# A nanobody against a bacterial winged helix-turn-helix protein

The target is a winged helix-turn-helix domain-containing protein from bacteria.

Target sequence: MSQDIGEVAGNIWHALDEKKELPISQISKMIKAKDAITYQGLGWLAREGKLCYRTEGRRTFISLNEPALLGRPVKA

Starting nanobody (VHH), numbered sequentially along the chain: DVQLQESGGGLVQAGGSLRLSCAASGSIDSFFAMGWWRQAPGKEREFVARITSNGRTLLADSVKGRFTISIDSAENTLALQMNRLKPEDTAVYYCFALGSSDYWGQGTQVTVSS

Predicted complex (target, then binder):
Amino acid sequence: MSQDIGEVAGNIWHALDEKKELPISQISKMIKAKDAITYQGLGWLAREGKLCYRTEGRRTFISLNEPALLGRPVKA
Amino acid sequence: DVQLQESGGGLVQAGGSLRLSCAASGSIDSFFAMGWWRQAPGKEREFVARITSNGRTLLADSVKGRFTISIDSAENTLALQMNRLKPEDTAVYYCFALGSSDYWGQGTQVTVSS
């Protein structure tokens, strides 16, 4: 069964919401998707401004920022 | 395009209850999460509660044990049950939806008199 980018982006969002932070290298396995479409889904979330990145040595960790988790606040 | 419409706000005495509803013009099943923020006069917006499309909930500490959030997928509505209301719960409550795009409602006023 093929997956589209929107479905994959949703699966990534849910995995990050549940796990809080994941190494980028583990995301495709976590959501049971091929690497190529996983990076496309990450690109979608990144273009929407939903991701935070943390580097520790040679590893990169991904998390959702607060607006992506709790809703984008409307500025007063 | 999705539009969100809140209902159920009003005036209630402290200790009372209200149930807010949020209706979406599009399919709620396409969202990652839905929830509520609120804003009291002269204050910054405050997160209230959120529920994901797979049923995980998150509530602000100030409302835990008093508020319950739910989605009725058959009715395409988000609900916020607010019990044991306090004057500090007085605010405009805004429904939001997170997904491929993010959406906000127009707000509904909740006023809790002492």
């Amino acid at each position: 069964m093929s997956q589209d980018i929107g479905e994959v982006a949703g699966n990534i969002w849910h995995a990050l919401d549940e796990k809080k932070e994941l190494p980028i290298s583990q995301i495709s396995k976590m959501i049971k998707a091929k690497d190529a479409i996983t990076y496309q889904g990450l690109g979608w979330l990144a273009r929407e401004g939903k991701l935070c990145y943390r580097t520790e040595g040679r590893r990169t960790f991904i998390s959702l920022n607060e607006p992506a988790l709790l809703g984008r606040p409307v500025k007063a | 395009d999705v539009q969100l419409q809140e209902s159920g706000g009003g005036l209630v005495q402290a200790g009372g209850s209200l149930r807010l509803s949020c209706a979406a013009s599009g399919s709620i099943d396409s969202f990652f999460a839905m929830g509520w923020w609120r804003q009291a006069p002269g204050k910054e917006r405050e997160f209230v509660a959120r529920i994901t499309s797979n049923g995980r909930t998150l509530l602000a500490d100030s409302v835990k044990g008093r508020f319950t959030i739910s989605i009725d997928s058959a009715e395409n509505t988000l609900a916020l049950q607010m019990n044991r209301l306090k004057p500090e719960d007085t605010a405009v409550y805004y429904c939001f939806a997170l997904g491929s795009s993010d959406y906000w409602g127009q707000g509904t006023q909740v006023t809790v008199s002492s």

All structures and binding outcomes described here are computed predictions, not measurements.

## The loops facing target W13, D17 and K50

Step 1. What does F32W do in the binder's CDR1?

Result: It is predicted to improve binding. Phenylalanine rests against target G10 and W13, and tryptophan keeps both while reaching A9, H14 and L45. The larger ring probably fills more of the space left by the small alanine and glycine on this helix. F32W enters the parent sequence, the best design so far and the basis of the next step.

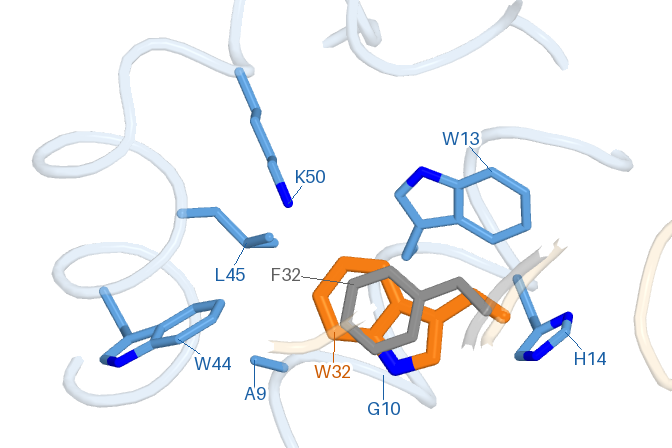
F32W, with the old side chain in gray, the new one in orange, and target residues including A9, G10, W13, H14 and L45 in blue. Each close-up shows one of several predicted models, with close polar atoms joined by dashes; the description keeps to bonds found in a majority of the models.

Step 2. How does R56Y in CDR2 compare with the parent sequence?

Result: The two score about the same. Arginine forms a salt bridge with target D17 and lies against E18, whereas tyrosine finds no lasting contact. These arginine contacts therefore seem dispensable, though the parent sequence keeps R56.

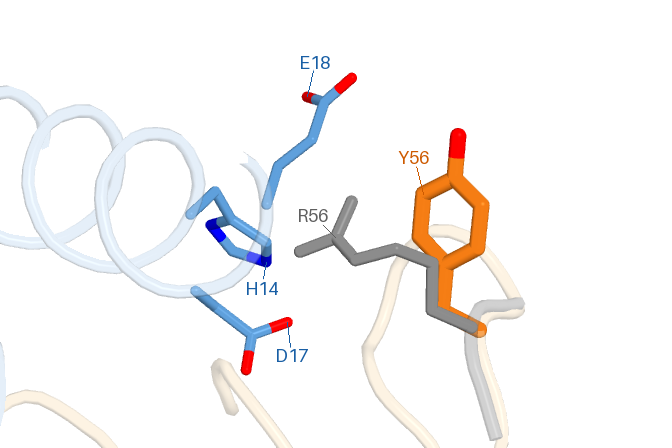
R56Y beside target H14, D17 and E18.

Step 3. What comes of adding a side chain in CDR3 with G99L?

Result: Predicted binding hardly changes, and G99 stays. The backbone hydrogen bond from glycine to target K50 gives way to a glancing leucine contact. Binder D102 also trades its salt bridge with K50 for a hydrogen bond to the target R72 backbone, while binder W32 gains contact with K50. The gains and losses may cancel.

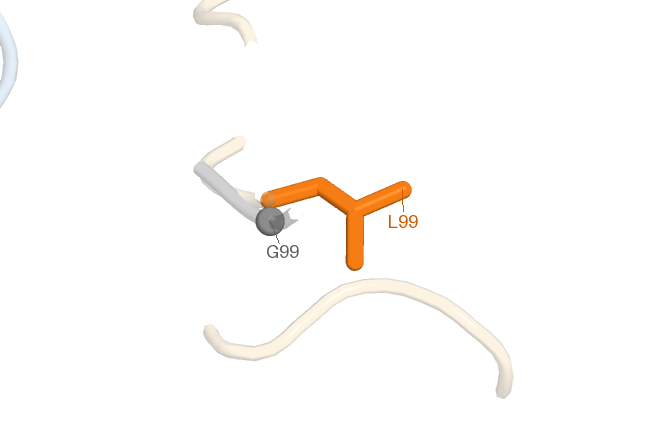
G99L, with no target residue near enough to be drawn.

Step 4. What happens when R56K exchanges one positive side chain for another?

Result: It is expected neither to help nor to hurt, and is not kept. Lysine preserves the salt bridge to target D17, but gives up the packing on E18 and sits near the like charge of K20. As with tyrosine, position 56 appears tolerant.

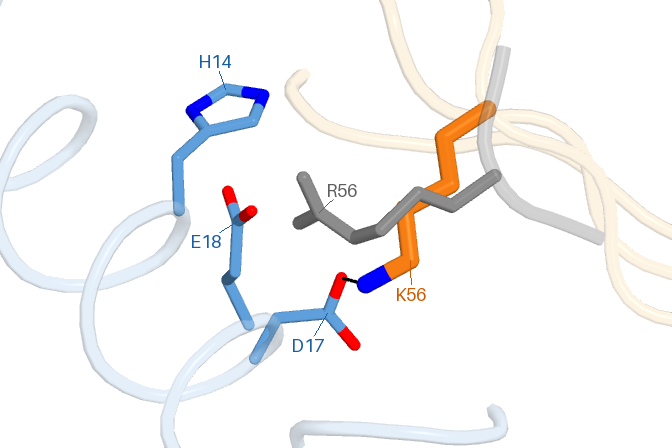
R56K near target H14, D17 and E18.

Step 5. What is the effect of S53T in CDR2?

Result: The design is about level with the parent sequence, so S53 remains. Serine makes a hydrogen bond to target H14, which threonine only brushes. The bond probably adds little, as is common where water can offer a similar one.

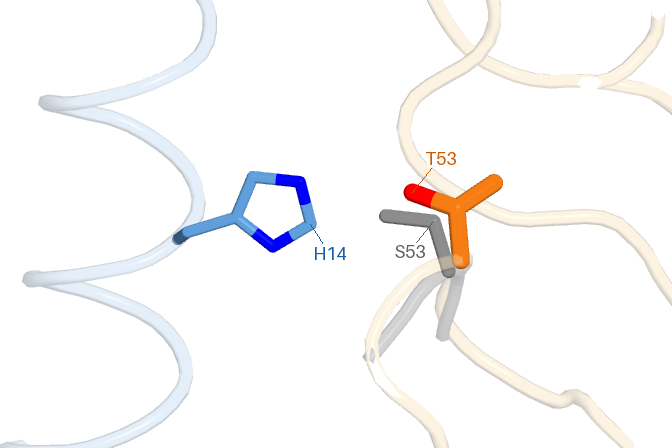
S53T next to target H14.

Step 6. How do W32L and R56S fare together?

Result: The pair is predicted to impair binding greatly and is dropped. In the parent sequence, W32 covers the target patch around G10 and W13, and R56 pairs with target D17. The variant cannot be placed reliably on the target, so its contacts are unknown. The tolerance seen at position 56 makes loss of the large ring the likelier cause, but neither substitution is tested alone.

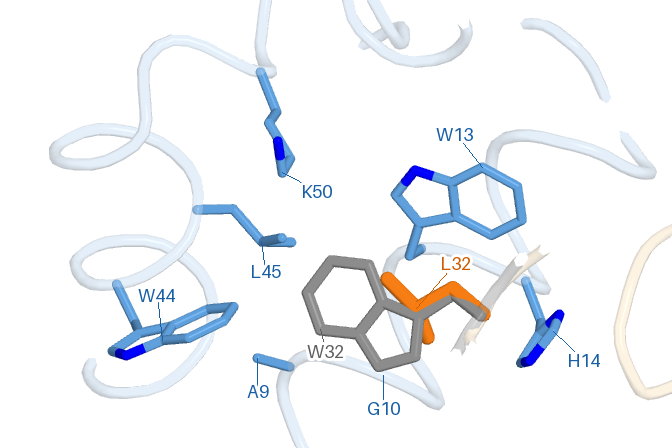
W32L with target residues including A9, G10, W13, H14 and L45.

## The surfaces at target W44 and H14

Step 7. What does S100L do in CDR3?

Result: This design is superior by the score. Serine lies against target W44 alone, while leucine touches both W44 and G6. A longer nonpolar side chain plausibly suits a surface formed by an aromatic ring and the bare backbone of a glycine. S100L joins F32W in the parent sequence.

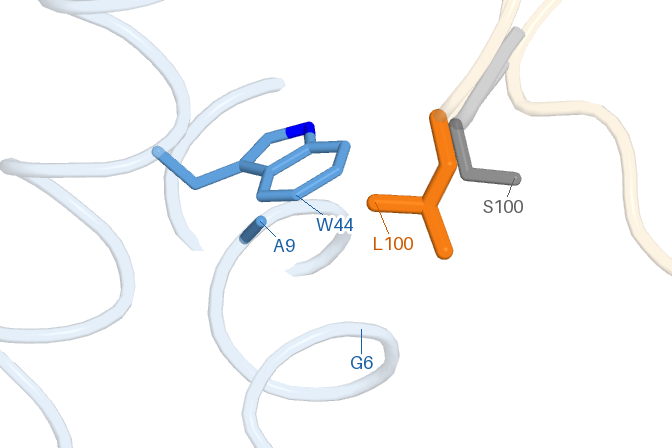
S100L with target G6, A9 and W44.

Step 8. And what does leucine do in CDR2, as N54L?

Result: Binding is predicted to stay much the same, and N54 is retained. Leucine settles against target H14, which asparagine only grazes, but binder W32 loses its own contact with that histidine. One contact may simply replace the other.

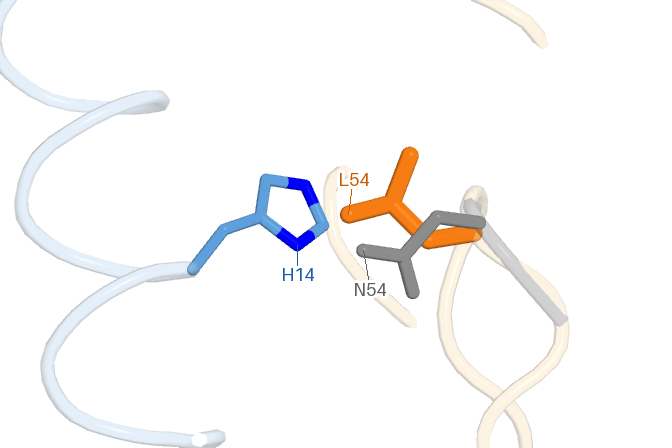
N54L beside target H14.

## Between target W13 and L70

Step 9. What follows from R50S in CDR2?

Result: It is expected to hurt binding severely, so R50 stays. Arginine ties two parts of the target together, through a salt bridge to D17 and a hydrogen bond to the L69 backbone. Serine makes neither and only skims L70.

Elsewhere, binder R56 leaves target E18, binder L98 moves from target G71 to W13 and K50, and binder G99 loses its hydrogen bond to K50. The reach and charge of R50 probably anchor this region, and its link to D17 seems to matter much more than that of R56.

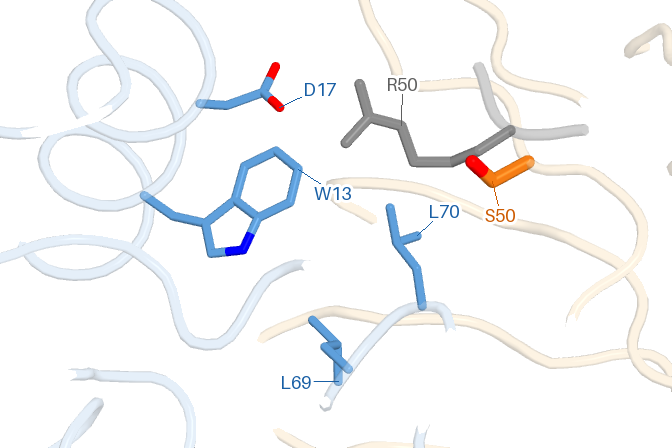
R50S among target W13, D17, L69 and L70.

Step 10. What happens when L58I in CDR2 is combined with L98I in CDR3?

Result: Together they are expected to help binding. I58 packs against target L70, which L58 scarcely reaches. I98 keeps the contact with target G71 and adds W13, although binder G99 loses its backbone hydrogen bond to target K50.

Isoleucine is the same size as leucine but branches closer to the backbone, so the gain probably comes from shape. It cannot be assigned to either substitution alone, and both enter the parent sequence.

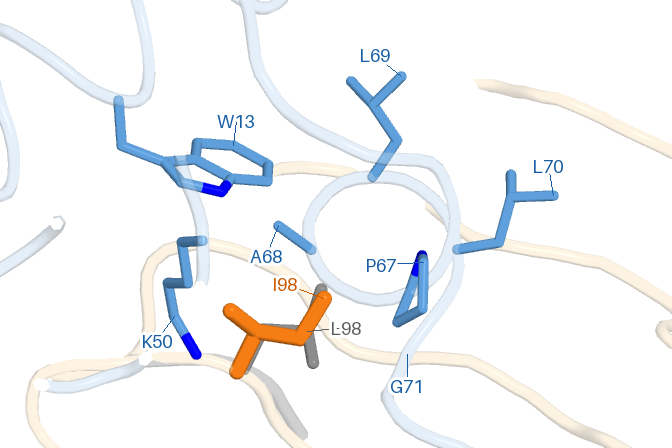
L98I with target W13, K50 and the stretch from P67 to G71.

Step 11. How does removing a methyl group in CDR2 with T52S affect the design?

Result: The score shows no real difference, and T52 is kept. Threonine and serine both rest on target W13, suggesting that this contact does not need the methyl group.

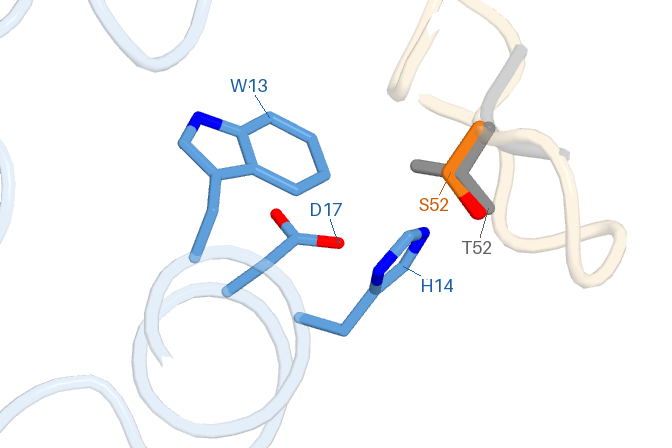
T52S near target W13, H14 and D17.

## CDR3 around target K50 and CDR2 around target H14

Step 12. What does D102L do in CDR3?

Result: The variant is far inferior by the score and is set aside. Aspartate forms a salt bridge with target K50, whereas leucine lies against L70 and the binder shifts on the target. Binder W37 and R50 lose their hydrogen bonds to the target backbone at L70 and L69, respectively, and binder F47 comes away from L70.

New hydrogen bonds join binder R45 to the target G71 backbone, and the backbones of binder G99 and L100 to K50, but apparently do not compensate. Since the same salt bridge disappears at no clear cost in step 3, the wider rearrangement is the likelier explanation.

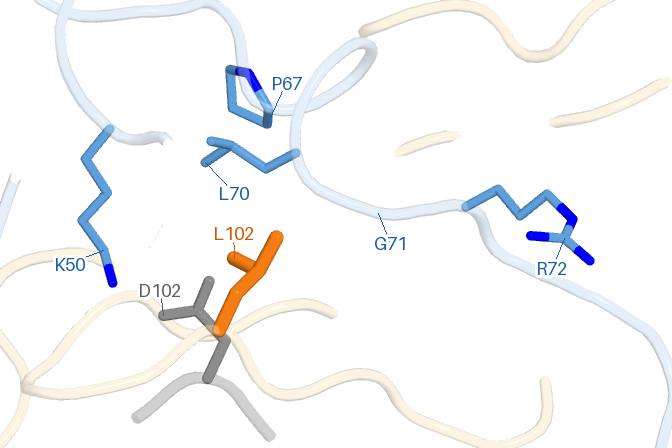
D102L with target K50, P67, L70, G71 and R72.

Step 13. What about the neighboring substitution S101L?

Result: Its predicted effect is neutral, and S101 remains. Serine has no consistent target contact, and leucine only just reaches target W44 and E48. The position may lie too far out to bury much nonpolar surface.

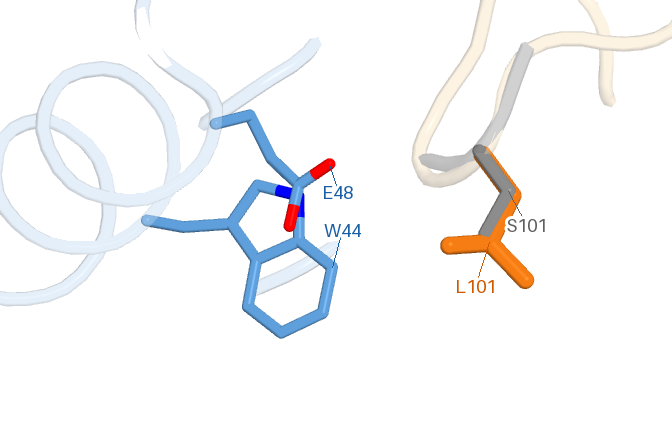
S101L near target W44 and E48.

Step 14. How does the design respond to N54F together with G99I?

Result: These substitutions are predicted to impair binding sharply, and neither is kept. F54 packs against target H14, which asparagine only brushes, while position 99 has marginal contact with target K50 before and after. Binder L100, however, loses its packing on target G6 and a backbone hydrogen bond to W44 that it makes in the parent sequence.

Replacing flexible glycine with branched isoleucine may distort CDR3. That remains a guess, because leucine is tolerated at both 54 and 99 in earlier steps and the two new substitutions are not separated.

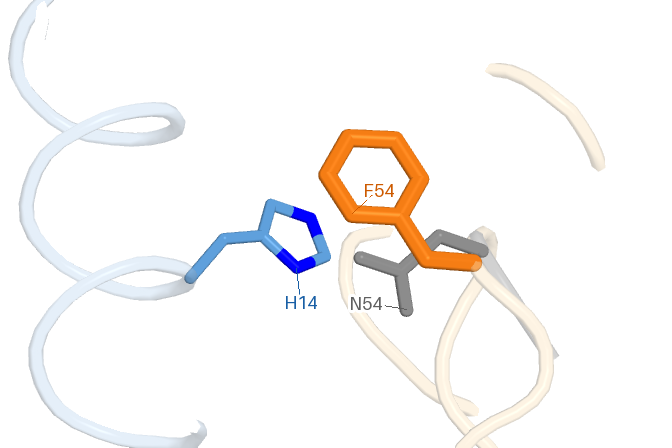
N54F beside target H14.

Step 15. What comes of pairing R56N with I98D?

Result: The combination is expected to hurt binding greatly, leaving the parent sequence unchanged. N56 only grazes target D17, without arginine's salt bridge, its packing on E18 or its proximity to the like charge of K20. D98 gives up the packing on target W13 and G71 for a salt bridge with K50, while binder D102 loses its own bridge to that lysine. Binder L100 also loses its backbone hydrogen bond to target W44.

The new charge thus seems to displace an existing pairing while sacrificing nonpolar contact. Given the tolerance at 56, I98D is the stronger suspect, though it is not isolated.

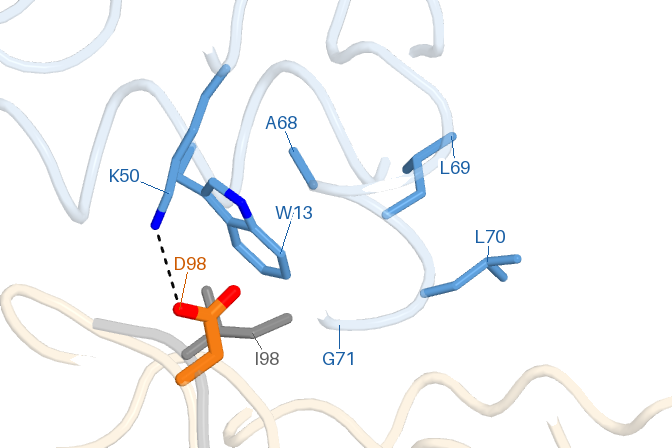
I98D with target W13, K50 and the stretch from A68 to G71.

Step 16. What do T52S and N54L do in combination?

Result: Predicted binding is essentially unchanged, as it is for each alone, and the pair is not adopted. S52 keeps threonine's contact with target W13, and L54 turns a faint touch on H14 into packing. Binder L100 loses its backbone hydrogen bond to target W44, so that loss alone is unlikely to explain steps 14 and 15.

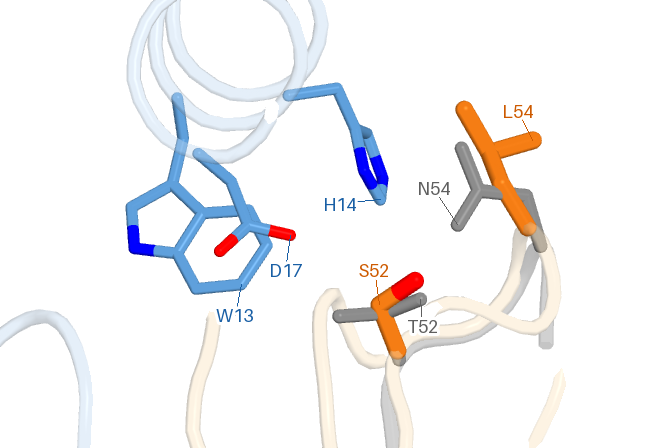
T52S and N54L with target W13, H14 and D17.

## The whole interface

The best design is the parent sequence established in step 10, carrying F32W, L58I, L98I and S100L. It is far superior to the starting nanobody by the score, and its interface is predicted with confidence.

Final sequence: DVQLQESGGGLVQAGGSLRLSCAASGSIDSFWAMGWWRQAPGKEREFVARITSNGRTILADSVKGRFTISIDSAENTLALQMNRLKPEDTAVYYCFAIGLSDYWGQGTQVTVSS

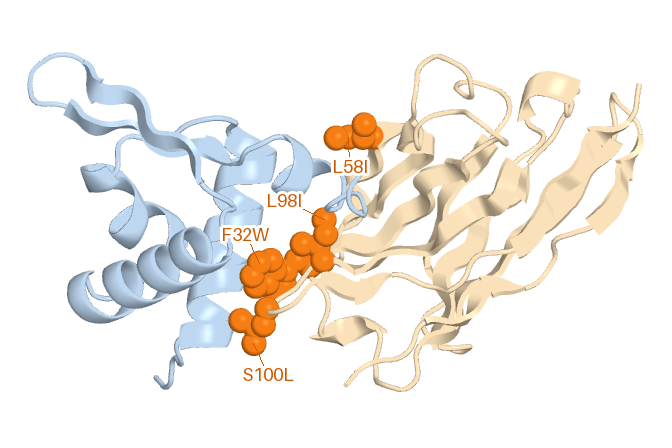
The final complex, with the target in pale blue, the binder in pale orange and the side chains that differ from the start as orange spheres.

What does this target want from a binder? The predictions favor well-fitted nonpolar side chains: tryptophan at 32 over target G10 and W13, leucine at 100 against G6 and W44, and isoleucines at 58 and 98, as a pair, against L70, W13 and G71. The binder's aromatic W37, F47, F96 and W104 hold the target stretch from L70 to V74, although no step varies them.

Among the charged positions, the predictions favor arginine at 50, linking target D17 to the L69 backbone, and aspartate at 102, facing target K50. Binder positions 52, 53, 54, 56, 99 and 101 accept the single substitutions tried but gain nothing clear from them. The changes to avoid are shortening R50 to serine, replacing D102 with leucine, and the pairs W32L with R56S, N54F with G99I, and R56N with I98D. Added contact appears most useful when it leaves the surrounding packing and the R50 anchor in place.